# Varying a nanobody against a chloroplast methyltransferase

The starting design is a 120-residue nanobody (VHH) with no reliably predicted position on its target, the chloroplastic 2-phytyl-1,4-beta-naphthoquinone methyltransferase from Magnoliopsida. All structures and binding effects here are evaluated in silico, not measured.

Target sequence: MAALLGIVSPVTFTGKHPVNSRSRRRTVVKCSNERRILFNRIAPVYDNLNDLLSLGQHRIWKNMAVSWSGAKKGDYVLDLCCGSGDLAFLLSEKVGSTGKVMGLDFSSEQLAVAATRQSLKARSCYKCIEWIEGDAIDLPFDDCEFDAVTMGYGLRNVVDRLRAMKEMYRVLKPGSRVSILDFNKSNQSVTTFMQGWMIDNVVVPVATVYDLAKEYEYLKYSINGYLTGEELETLALEAGFSSACHYEISGGFMGNLVAMR

Starting design: EVQLVESGGGLVQPGGSLTLSCAASGFTLSFRIMAWYRQAPGKKRELVAGISRFGRTYYDDSVKGRFTISRDNAKNSVYLQMNSLRAEDTAVYYCARARKKWGEWIVDVWGQGTLVTVSS

The predicted pose of the binder on its target:
Amino acid sequence: MAALLGIVSPVTFTGKHPVNSRSRRRTVVKCSNERRILFNRIAPVYDNLNDLLSLGQHRIWKNMAVSWSGAKKGDYVLDLCCGSGDLAFLLSEKVGSTGKVMGLDFSSEQLAVAATRQSLKARSCYKCIEWIEGDAIDLPFDDCEFDAVTMGYGLRNVVDRLRAMKEMYRVLKPGSRVSILDFNKSNQSVTTFMQGWMIDNVVVPVATVYDLAKEYEYLKYSINGYLTGEELETLALEAGFSSACHYEISGGFMGNLVAMR
Amino acid sequence: EVQLVESGGGLVQPGGSLTLSCAASGFTLSFRIMAWYRQAPGKKRELVAGISRFGRTYYDDSVKGRFTISRDNAKNSVYLQMNSLRAEDTAVYYCARARKKWGEWIVDVWGQGTLVTVSS
């Protein structure tokens, strides 16, 4: 199921998708204007639409990603491409008020939504979240600072995925894990066909009611440009992780990469 | 627009103490490492101490146990408490906004410096 649009917080500093050619100050190329507009349009309705399209499963997938990260009470953890904060809130519940959660996203608009959502929550654990505008390929954090790193629906949209993986490795403490949740690109032609058919014949028609059909059609393209689970494991090992395992979820529709520093 | 302004330097006797302050303006002291560097006459600027957003501290071996770095995000300020000062601590001290990347310290904002003289 296309429970998440997969277009929450793209990483843009690699510059492979030019937005504007007019200014030299823009030599660090941001995410394409199309991707930025898409992220801004979906933020207010994101969770409700994903619930509808996933039959409620997207919440389960996010909890699994958090569990696989190894985050525990008192930990200092990082959520990359945090968007409006869903994974960061789950992480804050895991680490508690004695821990710390850093939510990083390129989009200041998404972080404003996340901060607003945070302000409406009563539990003290949510006060331990800080929101930081930044780029996953050049993290504003020190070496070996975090006990866990998560990324939900972000890596698919990163152009320089190896550089992002190296940054995740750099900021993790030795012995700690990264947990990356995204849609799965299957080697199996049957799975690929069923995924595409579901997007074209269920997801896009439903999203058309909400005037988001083009945004969900983009999801299909972004999955095709992503990596298989085996390629993701290889990428993590290339980045320096000591081990990497990709777990398929929901019949191979979703995947979660777990890599250890 | 972004500035770091040091204060608190001066003349002090060996064994004495001094507190340096660094006031940041044009940005919120937040998720960056803040650091103190020093430069003695004729020498390269060297890292003295650093402090991360989470309060994790780093010290050069020559000052470990004698110097303490701290930060106060509410006052947008960083401090260096210097105790048991020695003649070799004489230098211009610089506040810096930094990042530690692949074991290297990368500074993107420097202060103007404050002179500390330890003279017997």

Residues are numbered sequentially along each chain, not by an antibody scheme. Each trial mutates the working design, meaning the best binder so far, and is compared with it.

## Trial 1: R53I

Introduced into the binder, R53I gives a predicted affinity that is about the same. This CDR2 mutation trades a long, positive side chain for a branched hydrophobic one. Neither version docks convincingly, so there are no contacts to compare. The starting sequence remains the working design.

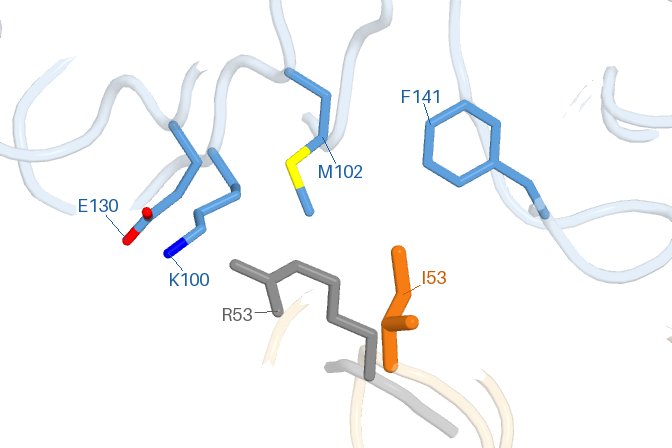
R53I with target K100, M102, E130 and F141, showing the old side chain in gray, the new one in orange and target residues in blue. The close-ups each come from a single predicted structure, whose polar contacts are dashed; the discussion ignores those that don't recur across predictions.

## Trial 2: R53I and R99H

Within the binding loops, R53I and R99H together are predicted to disfavor binding. The pair removes positive charge from CDR2 and CDR3, but the placement stays uncertain and offers no structural explanation. Neither mutation is kept.

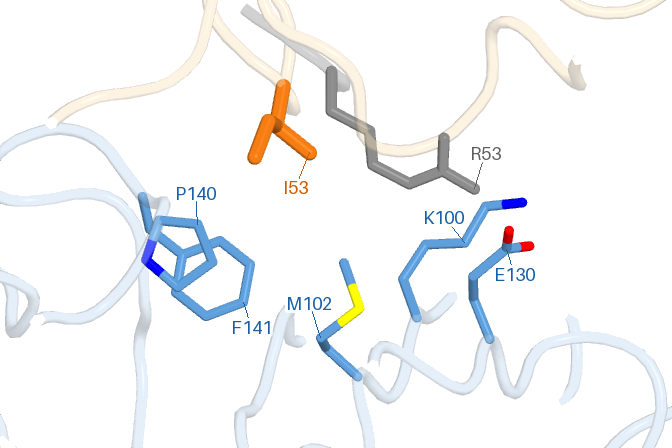
R53I with target K100, M102, E130, P140 and F141.

## Trial 3: W102D

W102D appears to impair modelled binding. A large aromatic side chain in CDR3 becomes a small acidic one. Lost hydrophobic surface or added negative charge could be responsible, though no dependable pose supports either reading. The binder retains W102.

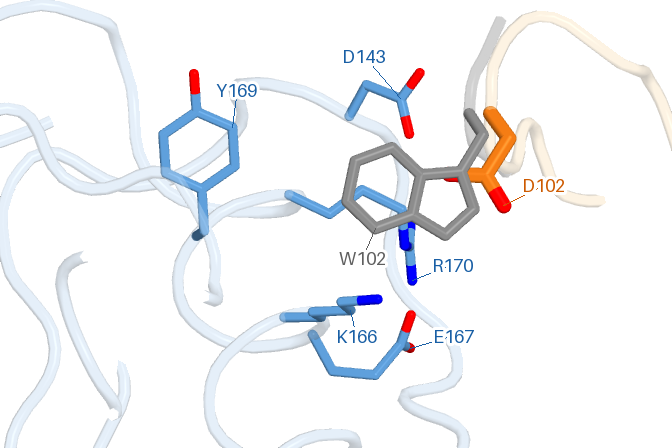
W102D with target D143, K166, E167, Y169 and R170.

## Trial 4: F54N and R99H

F54N and R99H, when placed in the working design, favorably shift predicted binding. The nanobody now has a defined pose, in which H99 of CDR3 rests against target P140 and F141, while N54 of CDR2 makes no lasting contact.

A histidine ring plausibly suits this proline and phenylalanine surface. However, R99H also belongs to the unfavorable pair in trial 2, and neither mutation is tested alone. Both are carried forward.

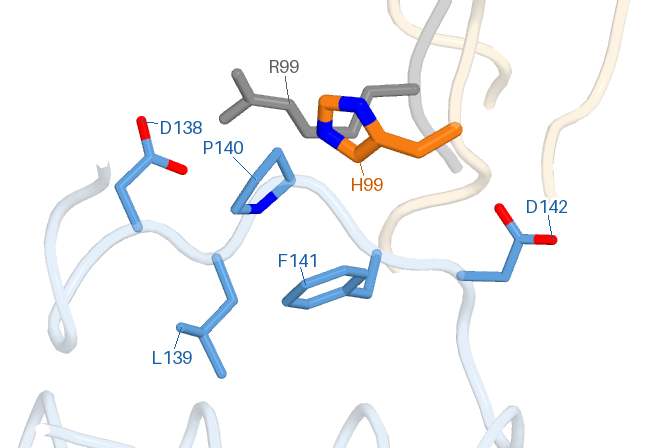
R99H with target D138, L139, P140, F141 and D142.

## Trial 5: T28N and F31Y

Against the working design, T28N and F31Y are predicted to leave binding essentially unchanged. In CDR1, position 28 only grazes target E130 as either threonine or asparagine. Y31 keeps the packing of F31 against target Y76 and K100 but lets go of M102.

Elsewhere, binder R53 gains target Y76 and loses its salt bridge to target D142, where binder H99 takes over packing from binder K100. These exchanges may roughly cancel. The mutations are not adopted.

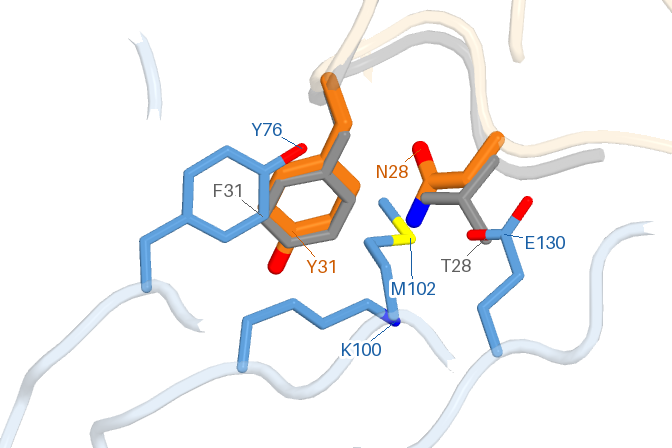
F31Y and T28N with target Y76, K100, M102 and E130.

## Trial 6: I33S, R53I and N54F

Introduced together, I33S, R53I and N54F give a greatly improved predicted affinity, and the pose shifts. Where I33 of CDR1 merely pressed against target D142, S33 forms a hydrogen bond, a natural match for a carboxylate. Position 53 gives up salt bridges to target D142 and E145 and, as isoleucine, settles on the hydrophobic M102 and F141. Restored F54 lies against target Y76, K100, M102, E145 and F146, whereas N54 had no stable partner.

In the new pose, binder S52 hydrogen bonds to target E145, and binder R56 to the backbone of target C144. Binder F31 moves from target Y76 and K100 to I132, and binder K101 loses a salt bridge to target E167.

Better matching of polar and hydrophobic surfaces probably explains the gain, but no single mutation can claim it. Indeed, R53I alone makes little difference in the starting design. All three enter the working design.

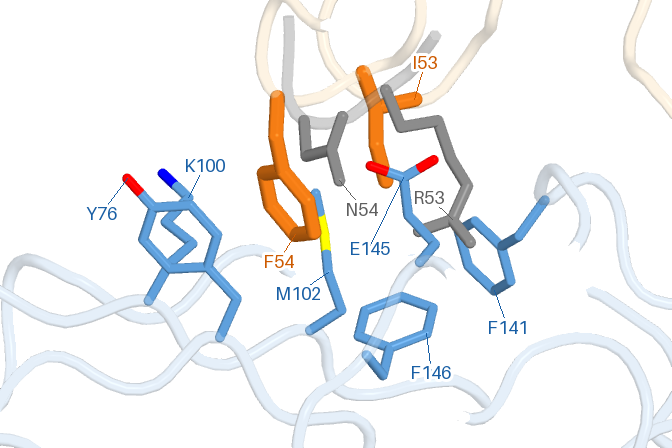
R53I and N54F with target Y76, K100, M102, F141, E145 and F146, the old binder laid onto the new pose.

## Trial 7: S33K and I53T

S33K and I53T within the binding region strongly disfavor computed binding. K33 replaces the serine hydrogen bond to target D142 with packing and a salt bridge. T53 loses target M102 and F141 and only brushes E145. The pose shifts, and binder S52 no longer bonds to target E145.

The new salt bridge apparently cannot repay the lost hydrophobic packing, or lysine may be too long for this spot. Both mutations are dropped.

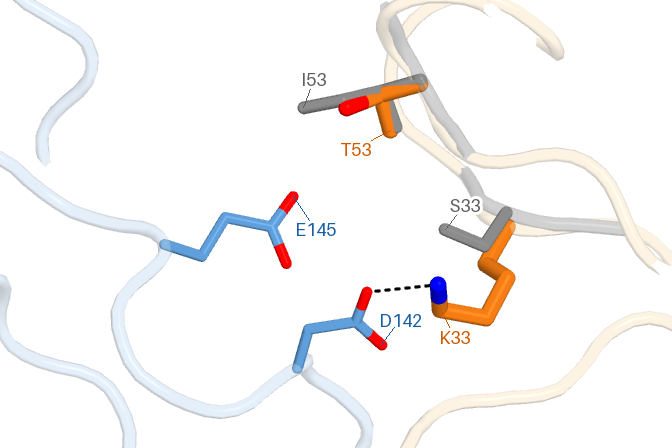
I53T and S33K with target D142 and E145, the old binder laid onto the new pose.

## Trial 8: F54Y and R56G

F54Y with R56G appears to impair predicted binding. Y54 still touches target Y76 and E145, reaches K173 and hydrogen bonds to the E145 backbone, but it leaves target K100, M102 and F146. G56 loses the arginine's bond to the backbone of target C144.

As the pose shifts, binder I53 slips off target F141 and the bond from binder S52 to target E145 breaks. CDR2 seems less well seated, and the working design stands.

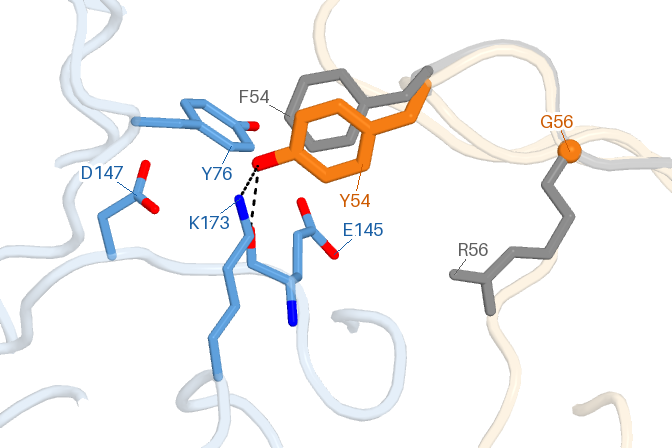
F54Y and R56G with target Y76, E145, D147 and K173, the old binder laid onto the new pose.

## Trial 9: F31L, S52R and W102I

F31L, S52R and W102I, when placed in the working design, shift predicted binding sharply for the worse. L31 retains target E130 and I132 and adds M102. R52 exchanges the serine hydrogen bond for salt bridges to target D142 and E145 and a bond to the D143 backbone. I102 keeps its backbone bond to target D143 but loses the tryptophan's packing against K166, Y169 and R170.

Losing that broad ring is a plausible cost. Crowding by arginine may also contribute, since binder F54 loses target M102. None of the three is kept.

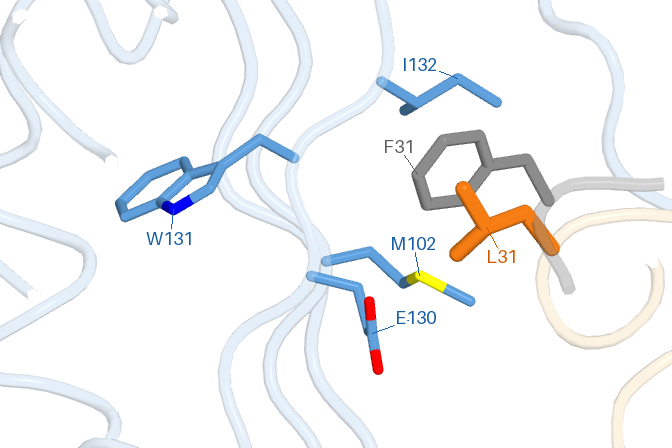
F31L with target M102, E130, W131 and I132.

## Trial 10: S52N and R56W

Against the working design, S52N and R56W are predicted to make a much poorer binder. N52 only skims target D142 and E145, without the serine's hydrogen bond to E145. W56 finds no consistent partner, whereas arginine bonded to the backbone of target C144. This acidic loop seems to need well-placed hydrogen bond donors. The binder keeps S52 and R56.

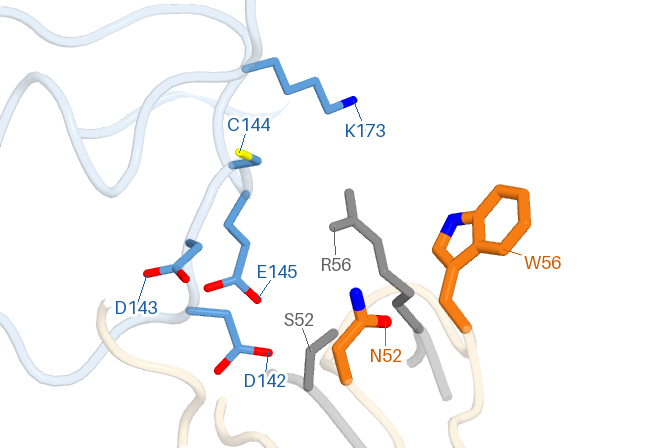
R56W and S52N with target D142, D143, C144, E145 and K173.

## Trial 11: R32L and W102Y

Introduced into the binder, R32L and W102Y give a severely compromised predicted affinity. L32 hardly reaches target P140, on which R32 rested. Y102 preserves the backbone bond to target D143 and packing with R170, but loses K166 and Y169. CDR2 also loses contacts with target M102, F141 and E145.

Tyrosine, like isoleucine, may cover too little of the target helix, although neither replacement is tested alone. The pair is discarded.

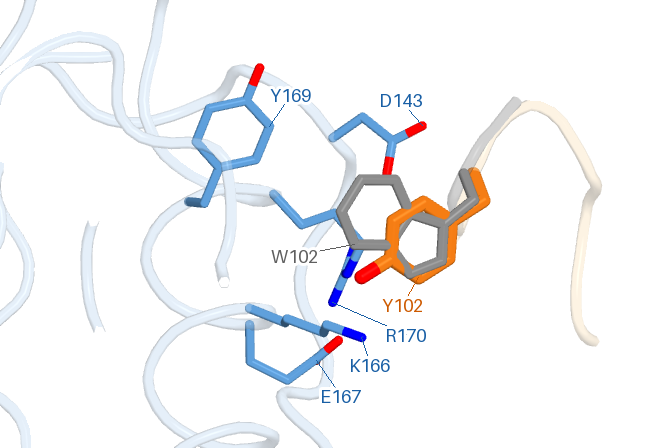
W102Y with target D143, K166, E167, Y169 and R170.

## Trial 12: F54Y

F54Y within the binding region is predicted to disfavor binding. The ring holds on to target Y76 and E145 but loses K100, M102 and F146. The hydrogen bonds from binder S52 and R56 disappear too.

This isolates one mutation from trial 8 and suggests that the added hydroxyl fits poorly, displacing the ring and its neighbors. F54 stays.

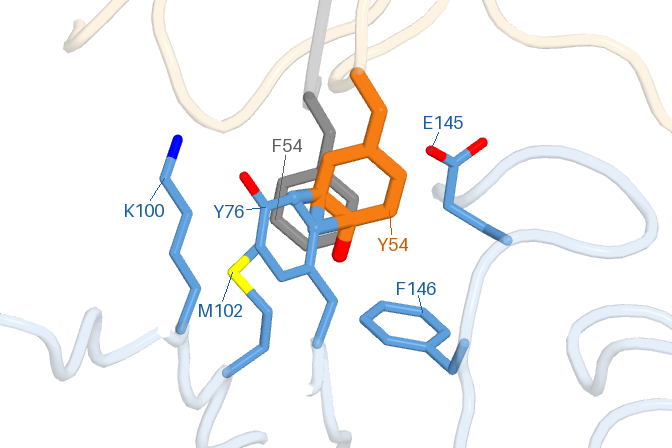
F54Y with target Y76, K100, M102, E145 and F146.

## Trial 13: F31T

F31T appears to improve modelled binding. F31 lay against target E130 and I132, while T31 sits on M102 and I132. Binder I53 also gains contact with target E145.

A compact side chain may let the loops fit more closely against the target strands. Leucine also reaches target M102 in trial 9, but its companion mutations obscure its effect. F31T joins the working design.

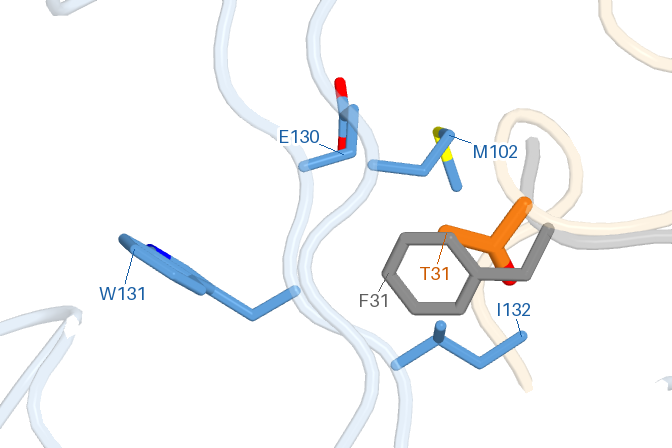
F31T with target M102, E130, W131 and I132.

## Trial 14: H99W and K101H

H99W and K101H, when placed in the working design, leave predicted binding about where it was. W99 preserves the histidine's bond to the backbone of target L139 and its packing with P140 and F141, and adds D142. H101 still leans on target R170 but trades a salt bridge with D138 for a hydrogen bond to E167. Binder I53 loses target E145. Gains and losses seem to balance, and the pair is not carried forward.

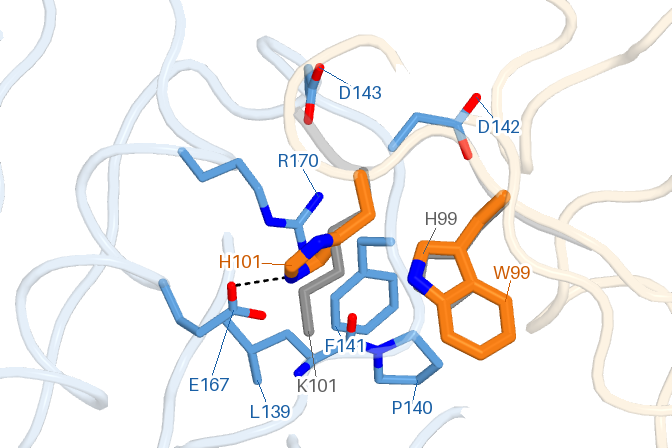
H99W and K101H with target L139, P140, F141, D142, E167 and R170.

## The resulting design

The best design overall comes from trial 13. It differs from the start by F31T, I33S, R53I and R99H, and is predicted to bind far better, with a confidently modelled interface.

Final sequence: EVQLVESGGGLVQPGGSLTLSCAASGFTLSTRSMAWYRQAPGKKRELVAGISIFGRTYYDDSVKGRFTISRDNAKNSVYLQMNSLRAEDTAVYYCARAHKKWGEWIVDVWGQGTLVTVSS

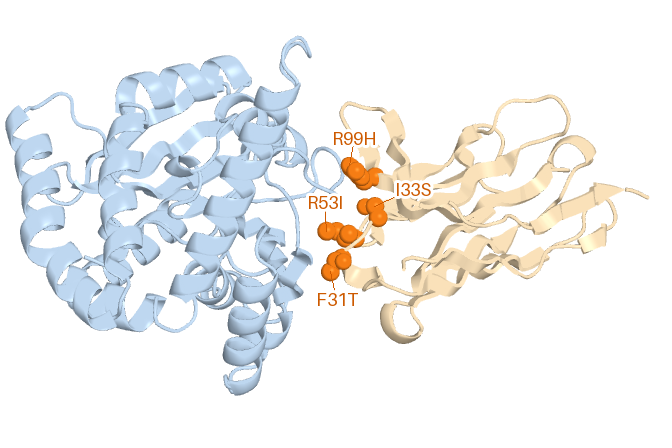
The whole final complex, with the target in pale blue, the binder in pale orange and side chains that differ from the start as orange spheres.

## What this target wants from a binder

The predictions favor hydrogen bonds to the target's acidic loop, flanked by hydrophobic packing. Small donors suit binder positions 33 and 52, facing target D142 and E145. Binder R56 and the CDR3 backbone add further bonds to that loop.

On one side, the favored binder has aliphatic I53 against target M102 and F141, F54 against target Y76 and F146, and compact T31 against target M102 and I132. On the other, binder W102 spans the target helix at K166, Y169 and R170. A ring with a hydrogen bond donor at binder position 99 covers target P140 and F141.

The predictions disfavor tyrosine at binder position 54. Combined mutations also argue, less directly, against enlarging the two serines, making position 53 polar, or replacing R56 or W102. Extra salt bridges are a poor guide: the one from binder K101 to target E167 recurs in variants predicted to bind far worse, so preserving the packing and hydrogen bonds looks the better choice.